The binder, a nanobody, covers a patch of β-strands, helices and loops on an anti-anti-sigma factor from Vibrionaceae. The surface mixes hydrophobic side chains with exposed backbone and charged groups, many of them acidic. Every structure and effect on binding described here is a computed prediction, with nothing measured.

Target sequence: MDCLLGESLEISTVMDAKIQYAEWLKQSSLLRVNASQVSKVDTAGVQLLASLFVSAKQLNVAIELSESSAVLTEAFVTLGLTSVFNDETDG

Starting binder: EVQLVESGGGLVQAGGFLRLSCELRGSVLGFNTRAWFRQAPGKEREFVAGMFKNENYAEFVKGRFTISRDNAKSTVYLQMSSLKPEDTAIYFCARSLRYRFSSGEEDYHYWGRGTQVTVSS

Structure prediction before any mutation:
């Protein structure tokens, strides 16, 4: 299932995004999340996106994040959230 | 543009050894369960070995093959020893986007092109 993120992952959009992420998790066993349009982020928006991936782990839903913009990638690294994807970094 | 690239296949005599490598190329975020499968001529593709937190092996290769991982190189290895002619097959590496182990090929989302292993008698 192809899942396109909007331009803004920020506190102003997190309530709508939370509903959308929940619907995605219900609809498919594979989520291909596309971040090509993401140009604005804040801590709340990025943390909610990370929680989507935590939920996918718990629900055994396959998921990937593709075409991440520089702003989103930097936010993930700065916030220390890349470990949600890779158990290997935790040892 | 995620790509899995196998190497290390070739022709070897029975009783010999080979080390297969599988490099993950491309920038991808997500879960990264890795496995080796093989397909002999006229047979179904079958699970050989997998890595999710722990090593897992198909019964037929247990004790002869070892899977390992080098995270710095984004590479998974299959060390094969005591090779037999029946090990002759195309060996594929695969990546699952699920956060779990699976021996089922349907749970794998990225596949390499395969590397030929031929074991002569």

Numbering is sequential along each chain rather than by an antibody scheme. At the start, the binder's L29 (CDR1) and L97 (CDR3) pair their backbones with target strand residues L65 and I63. The binder's F31 lies against target A56, K57 and I63, and its framework residue R69 forms a salt bridge with target E88. Each mutant is built on, and compared with, the template, meaning the best design so far.

## Mutant 1

When you put K53→R/N56→P/S96→L/G104→S into the binder, predicted affinity for the target holds. None of these CDR2 and CDR3 positions has a lasting contact with the target before or after, which probably explains why even a new proline is tolerated. The starting design remains the template.

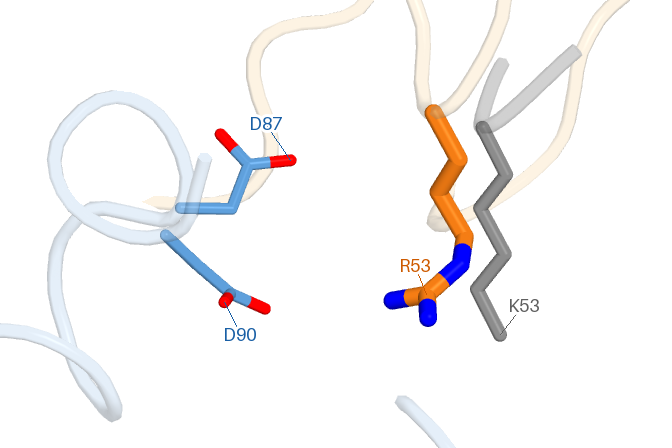
K53→R near target D87 and D90, with the old side chain in gray, the new one in orange and target residues in blue. In every panel, a dashed line is a polar contact in that particular model; the discussion ignores those that don't recur across predictions.

## Mutant 2

Scored N32→H/K53→Y/R100→S/H109→M. Predicted verdict: a large loss, with no reliable placement on the target. In the template, N32 and K53 make no stable contact, R100 grazes target N60, and H109 rests on target L30. Disturbing that last contact may matter, as may removing two positive charges near an acidic surface, but the four mutations cannot be separated. The template stays.

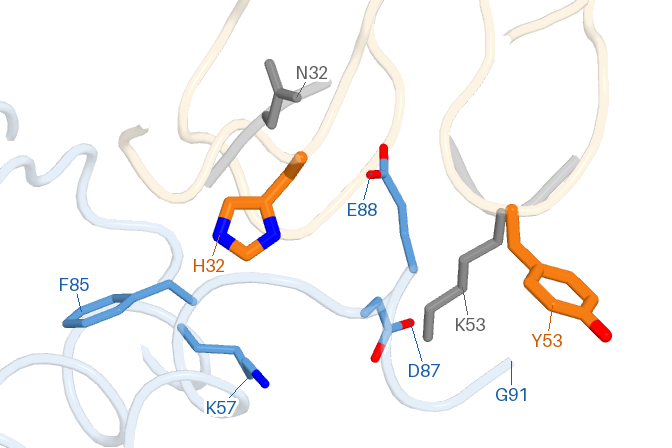
K53→Y and N32→H laid onto the template's pose, with target K57, F85, D87 and E88.

## Mutant 3

With G30→Q/Y99→S/Y110→F, the binder is predicted to bind far less tightly, and its position becomes uncertain. Serine cannot replace the ring that Y99 lays against target K57 and D87. Phenylalanine lacks the hydroxyl with which Y110 can hydrogen-bond to target E64. Glutamine adds bulk where G30 just brushes target I63 and F85. Any of these could be responsible, and none is kept.

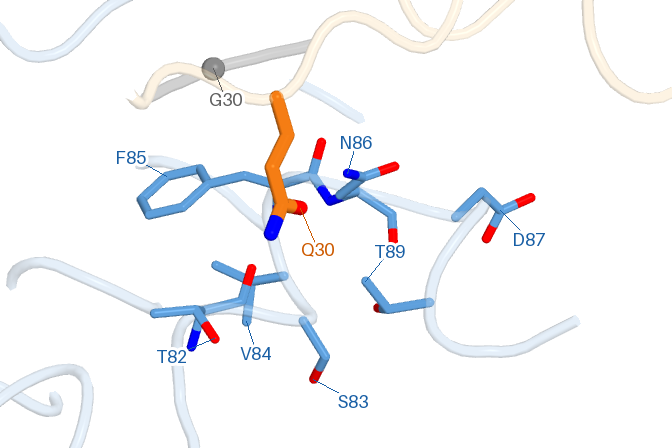
G30→Q laid onto the template's pose, with target F85, N86 and D87.

## Mutant 4

When you put R98→Q into the binder, predicted affinity falls. In CDR3, R98 hydrogen-bonds to the backbone of target N60 and lies against target A62. The shorter, neutral glutamine loses the bond and only skims A62, while the binder's F31 loses its contact with target A56. In this pose, arginine's reach seems to help hold the binder in place. The template is unchanged.

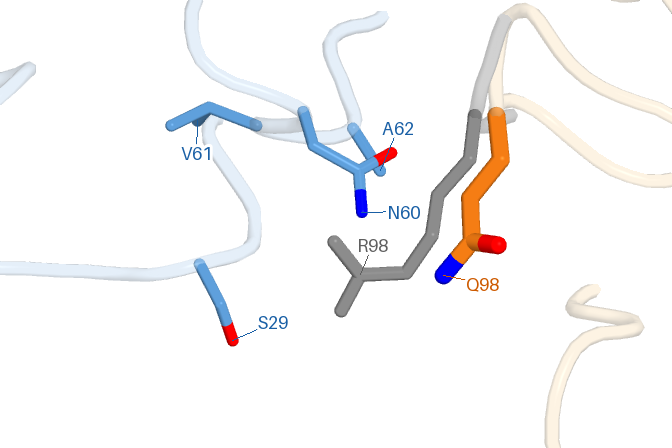
R98→Q beside target N60, V61 and A62.

## Mutant 5

Scored K53→R/S96→G/L97→V. Predicted verdict: a large loss, leaving no well-defined complex. Of the three, only L97 touches the target in the template, covering A62 and E64 while its backbone pairs with I63. Valine is shorter and branches close to the backbone, and a glycine next door could loosen CDR3. K53→R is tolerated in mutant 1, so the CDR3 pair is the likelier cause. All three are dropped.

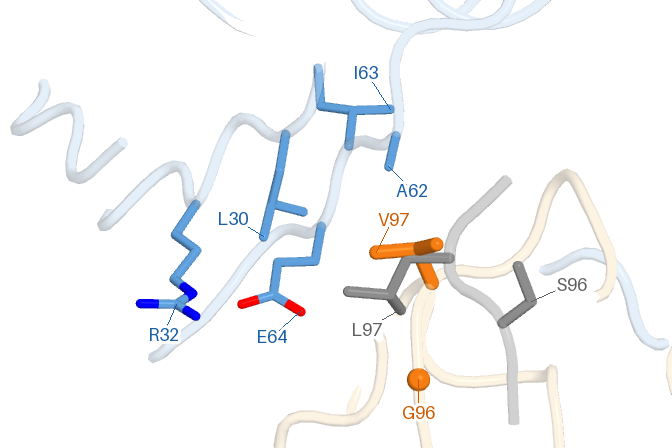
L97→V and S96→G with target A62, I63 and E64.

## Mutant 6

With L29→T/F31→Y/R98→Y/Y110→R, the binder is expected to bind much more weakly, and no dependable pose emerges. All four are contact positions. Threonine offers less hydrophobic surface than L29 presents to target L65 and F85, and tyrosine adds a hydroxyl where F31 meets target A56, K57 and I63. The side chains that hydrogen-bond to target N60 and E64 are replaced too. No single cause stands out, and the template stays.

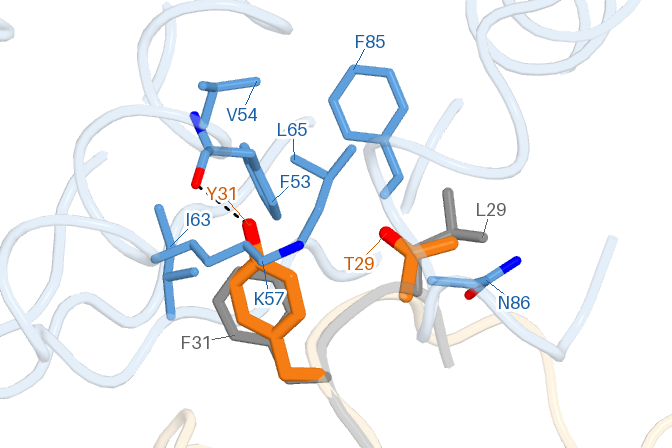
F31→Y and L29→T with target F53, K57, I63, L65 and F85.

## Mutant 7

When you put F31→Q/L97→Y/R98→T into the binder, predicted affinity drops steeply and the pose is no longer trustworthy. Polar glutamine replaces the ring against target A56 and I63, a bulky tyrosine replaces leucine over target A62 and E64, and threonine is probably too short to reach target N60. The damage may be cumulative. Nothing carries forward.

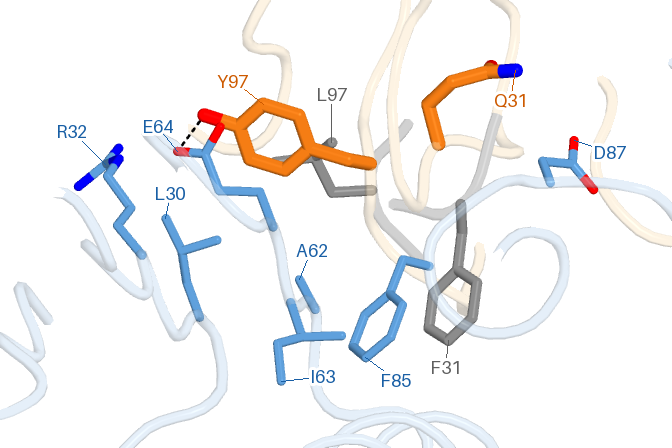
L97→Y and F31→Q with target A62, I63, E64 and F85.

## Mutant 8

Scored L29→W/L97→K/Y99→E. Predicted verdict: a large loss, without a credible docked position. Tryptophan may be too big for the space L29 fills by target L65 and F85. Lysine puts a charge where L97 covers the target strand, and glutamate at 99 would face like-charged target D87. These are untested individually, and the template is retained.

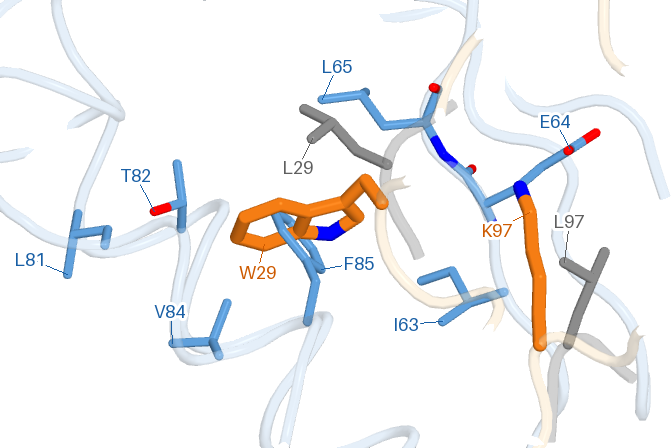
L29→W and L97→K laid onto the template's pose, with target I63, E64, L65 and F85.

## Mutant 9

With N32→R/F52→Y/K53→R/R98→Q, the binder is predicted to bind more tightly, in a shifted pose. Where N32 had no stable contact, the binder's R32 hydrogen-bonds to the backbone of target I63. Y52 just reaches target D87, and R53 sits near target K57, a like charge that is unlikely to help. Q98 again gives up the bond to target N60 and only skims A62.

The shift also changes which ring covers the target. The binder's F31 leaves target A56, K57 and I63, while Y99 moves onto A56 and I63, and G30 gains a backbone hydrogen bond to target N86. R98→Q is harmful alone, so its cost appears to be offset or removed in this setting. N32→R is a plausible driver, though no mutant isolates it. This becomes the template, with all four mutations.

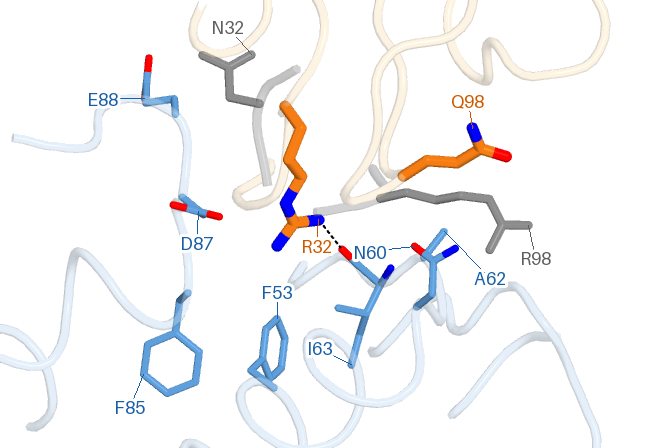
N32→R and R98→Q with target N60, A62, I63 and D87.

## Mutant 10

When you put N54→R into the binder, predicted affinity is about the same. Neither asparagine nor arginine at this CDR2 position keeps a contact with the target, and the extra positive charge makes no clear difference by itself. Mutant 9 remains the template.

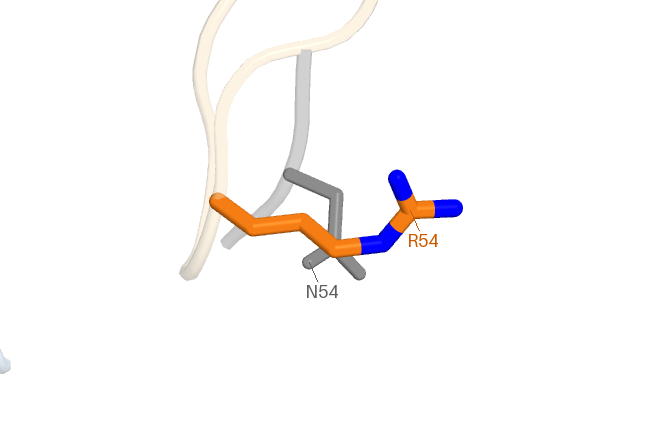
N54→R, with no target residue close enough to be drawn.

## Mutant 11

Scored V28→L/R34→K/R100→K/Y110→K. Predicted verdict: a large loss, with the binder's placement unresolved. In the template, Y110 hydrogen-bonds to the target's R32 and E64, and V28 also leans on E64. Lysine might suit the glutamate, but it removes the ring and brings a positive charge near the target's arginine. R34 has no stable contact and R100 only grazes target N60, so positions 28 and 110 are the more direct suspects. The template stays.

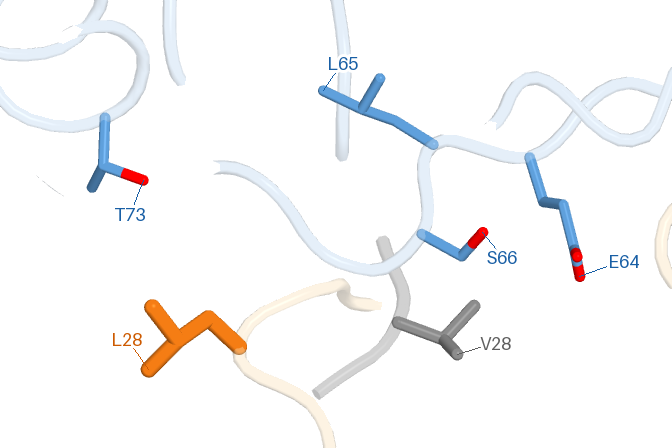
V28→L laid onto the template's pose, with target E64, L65 and S66.

## Mutant 12

With N54→R/Y57→R/D107→N, the binder is expected to bind more tightly. The contacts do not explain this. R54 only grazes target D90, and binder positions 57 and 107 have no lasting contact before or after. The binder even loses L29's contact with target F76 and G30's hydrogen bond to target N86.

All three mutations make the binder more positive, which may suit the target's acidic surface at a distance. Since N54→R alone is neutral, the gain probably needs at least one of the others. This mutant becomes the template.

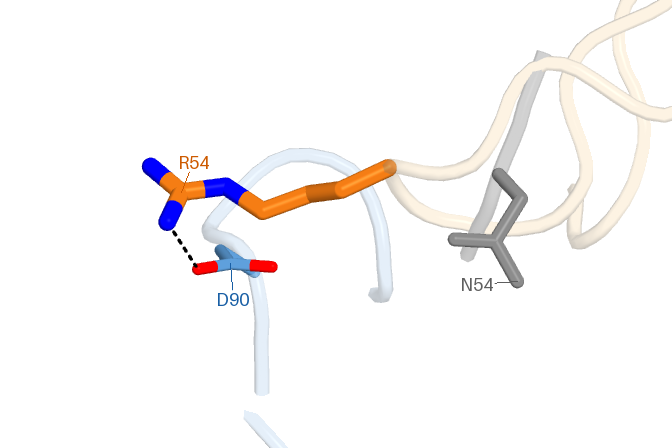
N54→R near target D90, with the previous binder laid onto the new pose.

## Mutant 13

When you put S27→N into the binder, predicted affinity rises. In CDR1, S27 already pairs its backbone with target E67. Asparagine keeps that bond, rests against E67 and adds a hydrogen bond to the backbone of target S68, while the binder's V28 gains contact with target S66. The longer polar side chain seems to reach backbone that serine cannot. The gain belongs to this one mutation, which joins the template.

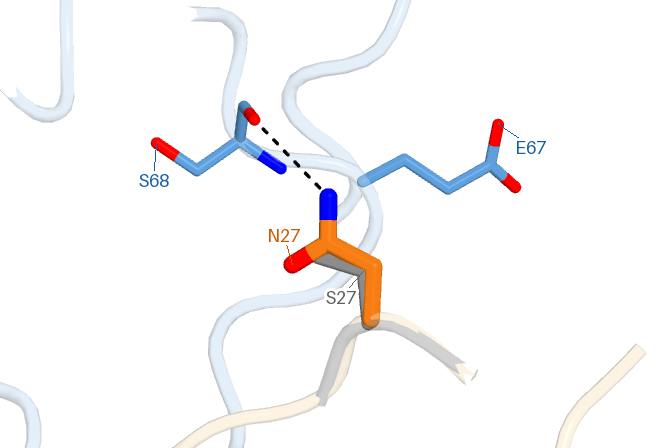
S27→N beside target E67 and S68.

## Mutant 14

Scored V28→I. Predicted verdict: neutral. Valine touches target E64 and S66, whereas isoleucine keeps only E64, and the backbone hydrogen bond between binder G30 and target F85 disappears. The extra carbon brings no evident benefit, though the lost contacts seem to cost little. The template keeps valine.

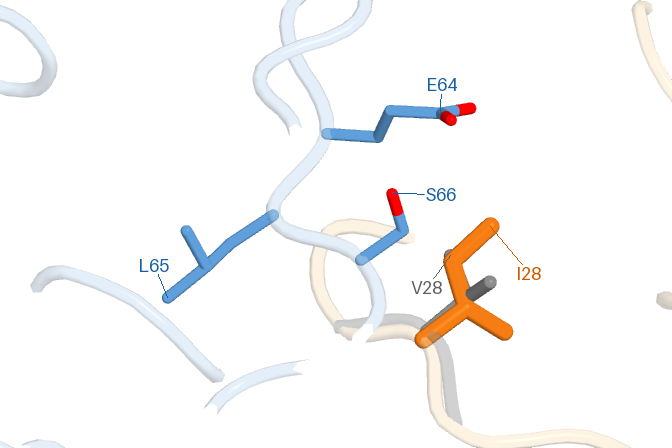
V28→I with target E64, L65 and S66.

## Mutant 15

With G30→N/R53→G/L97→I, the binder is predicted to bind far less tightly and has no convincing pose. The template's G30 pairs its backbone with target F85, a close approach that a side chain could obstruct. Isoleucine changes the branching where L97 rests on target E64. Removing R53 should ease any repulsion from target K57, but that does not rescue the combination. The template stays.

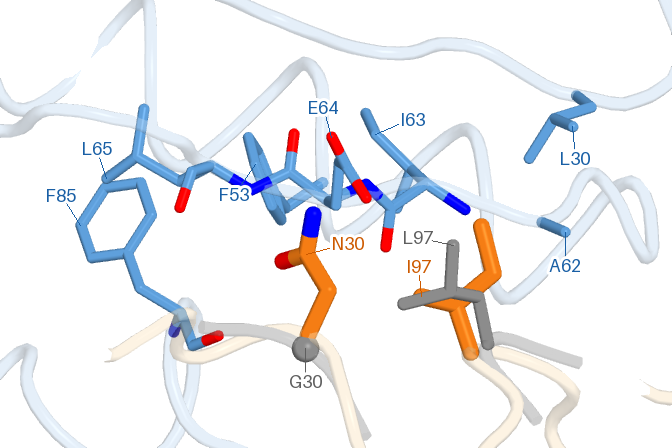
L97→I and G30→N laid onto the template's pose, with target I63, E64 and F85.

## Mutant 16

When you put G30→T/R53→I/L97→Y into the binder, predicted affinity falls sharply, again without a reliable complex. Threonine may crowd the backbone beside target F85, tyrosine may fit poorly against target E64, and isoleucine removes the charge near target K57. The same three positions change as in mutant 15, so it remains unclear which is sensitive. None of the mutations is kept.

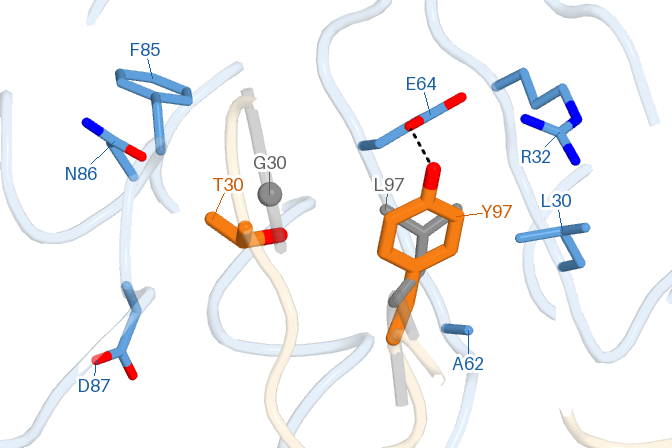
L97→Y and G30→T with target A62, E64, F85 and N86.

## Mutant 17

Scored R54→S. Predicted verdict: neutral. R54 has no stable contact in the current template, while serine forms a hydrogen bond to target D90. That bond is at the rim of the interface, where competition from water probably limits its value. As in mutant 10, the side chain at 54 matters little by itself. The template keeps arginine.

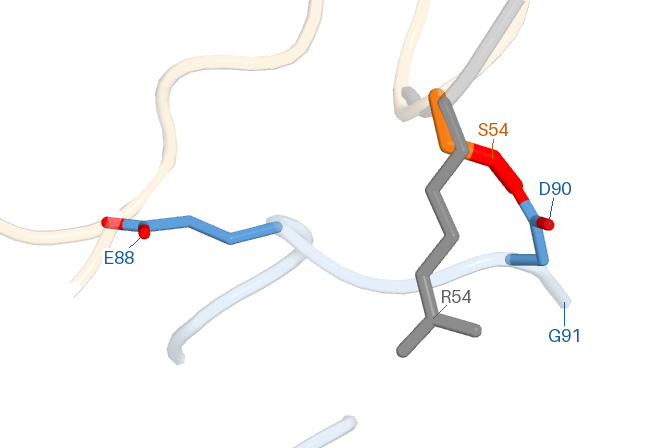
R54→S near target E88, D90 and G91.

## Mutant 18

With L29→Y/R34→P/R54→M, the binder is expected to bind much more weakly, and its position is undetermined. The template's L29 nestles among target L65, F76, F85 and N86, where a larger ring with a hydroxyl may not fit. R34 has no stable target contact, but proline could distort the binder's own fold. Position 54 tolerates other changes, making it the least likely cause. The template stays.

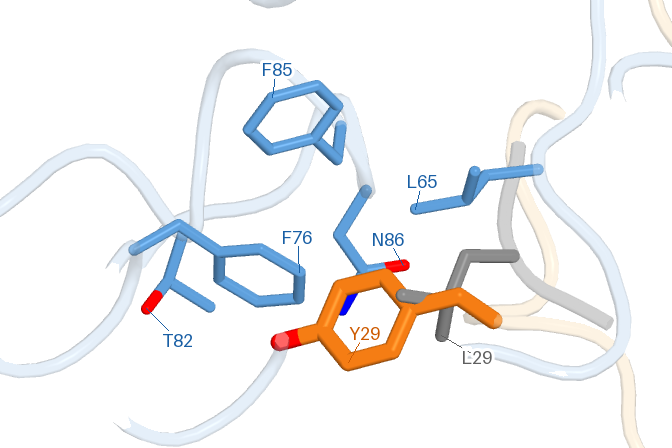
L29→Y among target L65, F76, F85 and N86.

## What the target wants

The best design overall is mutant 13, whose predicted interface is confident and far better than the starting one. It carries S27→N/N32→R/F52→Y/K53→R/N54→R/Y57→R/R98→Q/D107→N.

Final binder: EVQLVESGGGLVQAGGFLRLSCELRGNVLGFRTRAWFRQAPGKEREFVAGMYRRENRAEFVKGRFTISRDNAKSTVYLQMSSLKPEDTAIYFCARSLQYRFSSGEENYHYWGRGTQVTVSS

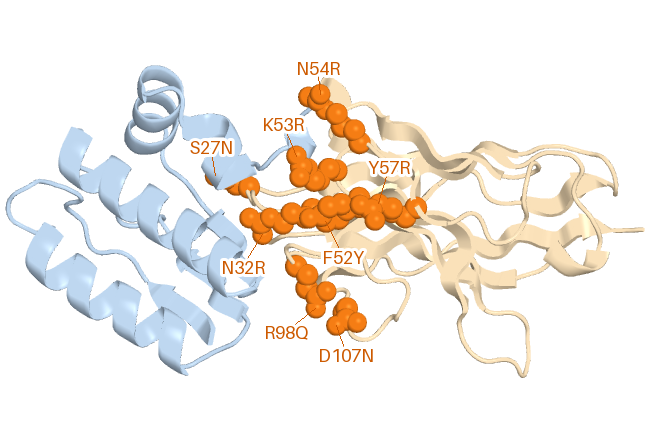
The whole final complex, with the target in pale blue, the binder in pale orange and the side chains that differ from the start as orange spheres.

The predictions favor a CDR1 that pairs its backbone with the target, through binder positions 27, 29 and 30 meeting target E67, L65 and F85. Asparagine at 27, reaching the backbone of target S68, is the one individually supported gain. Valine or isoleucine serves at 28, leucine at 29 fills the hydrophobic patch of target L65, F76 and F85, and glycine at 30 allows a close approach. The binder's R32 supplies a long, positive side chain that bonds to the backbone of target I63 and forms a salt bridge with target D87.

In CDR3, the favored residues are leucine at 97 against target E64, histidine at 109 against target L30, and two tyrosines. Y99 covers target A56, K57, V61 and I63 and hydrogen-bonds to the backbone of target F53, while Y110 bonds to the target's R32 and E64. Arginine at 98 helps in the starting pose, but the final design does without it. Extra positive charge around the interface may help, and position 54 accepts several polar side chains.

The predictions argue against replacing the binder's L29, G30, L97, Y99 or Y110, especially several at once. Every mutant that alters one of them loses a reliable pose, although each also carries other mutations, so no single substitution is shown to be the cause.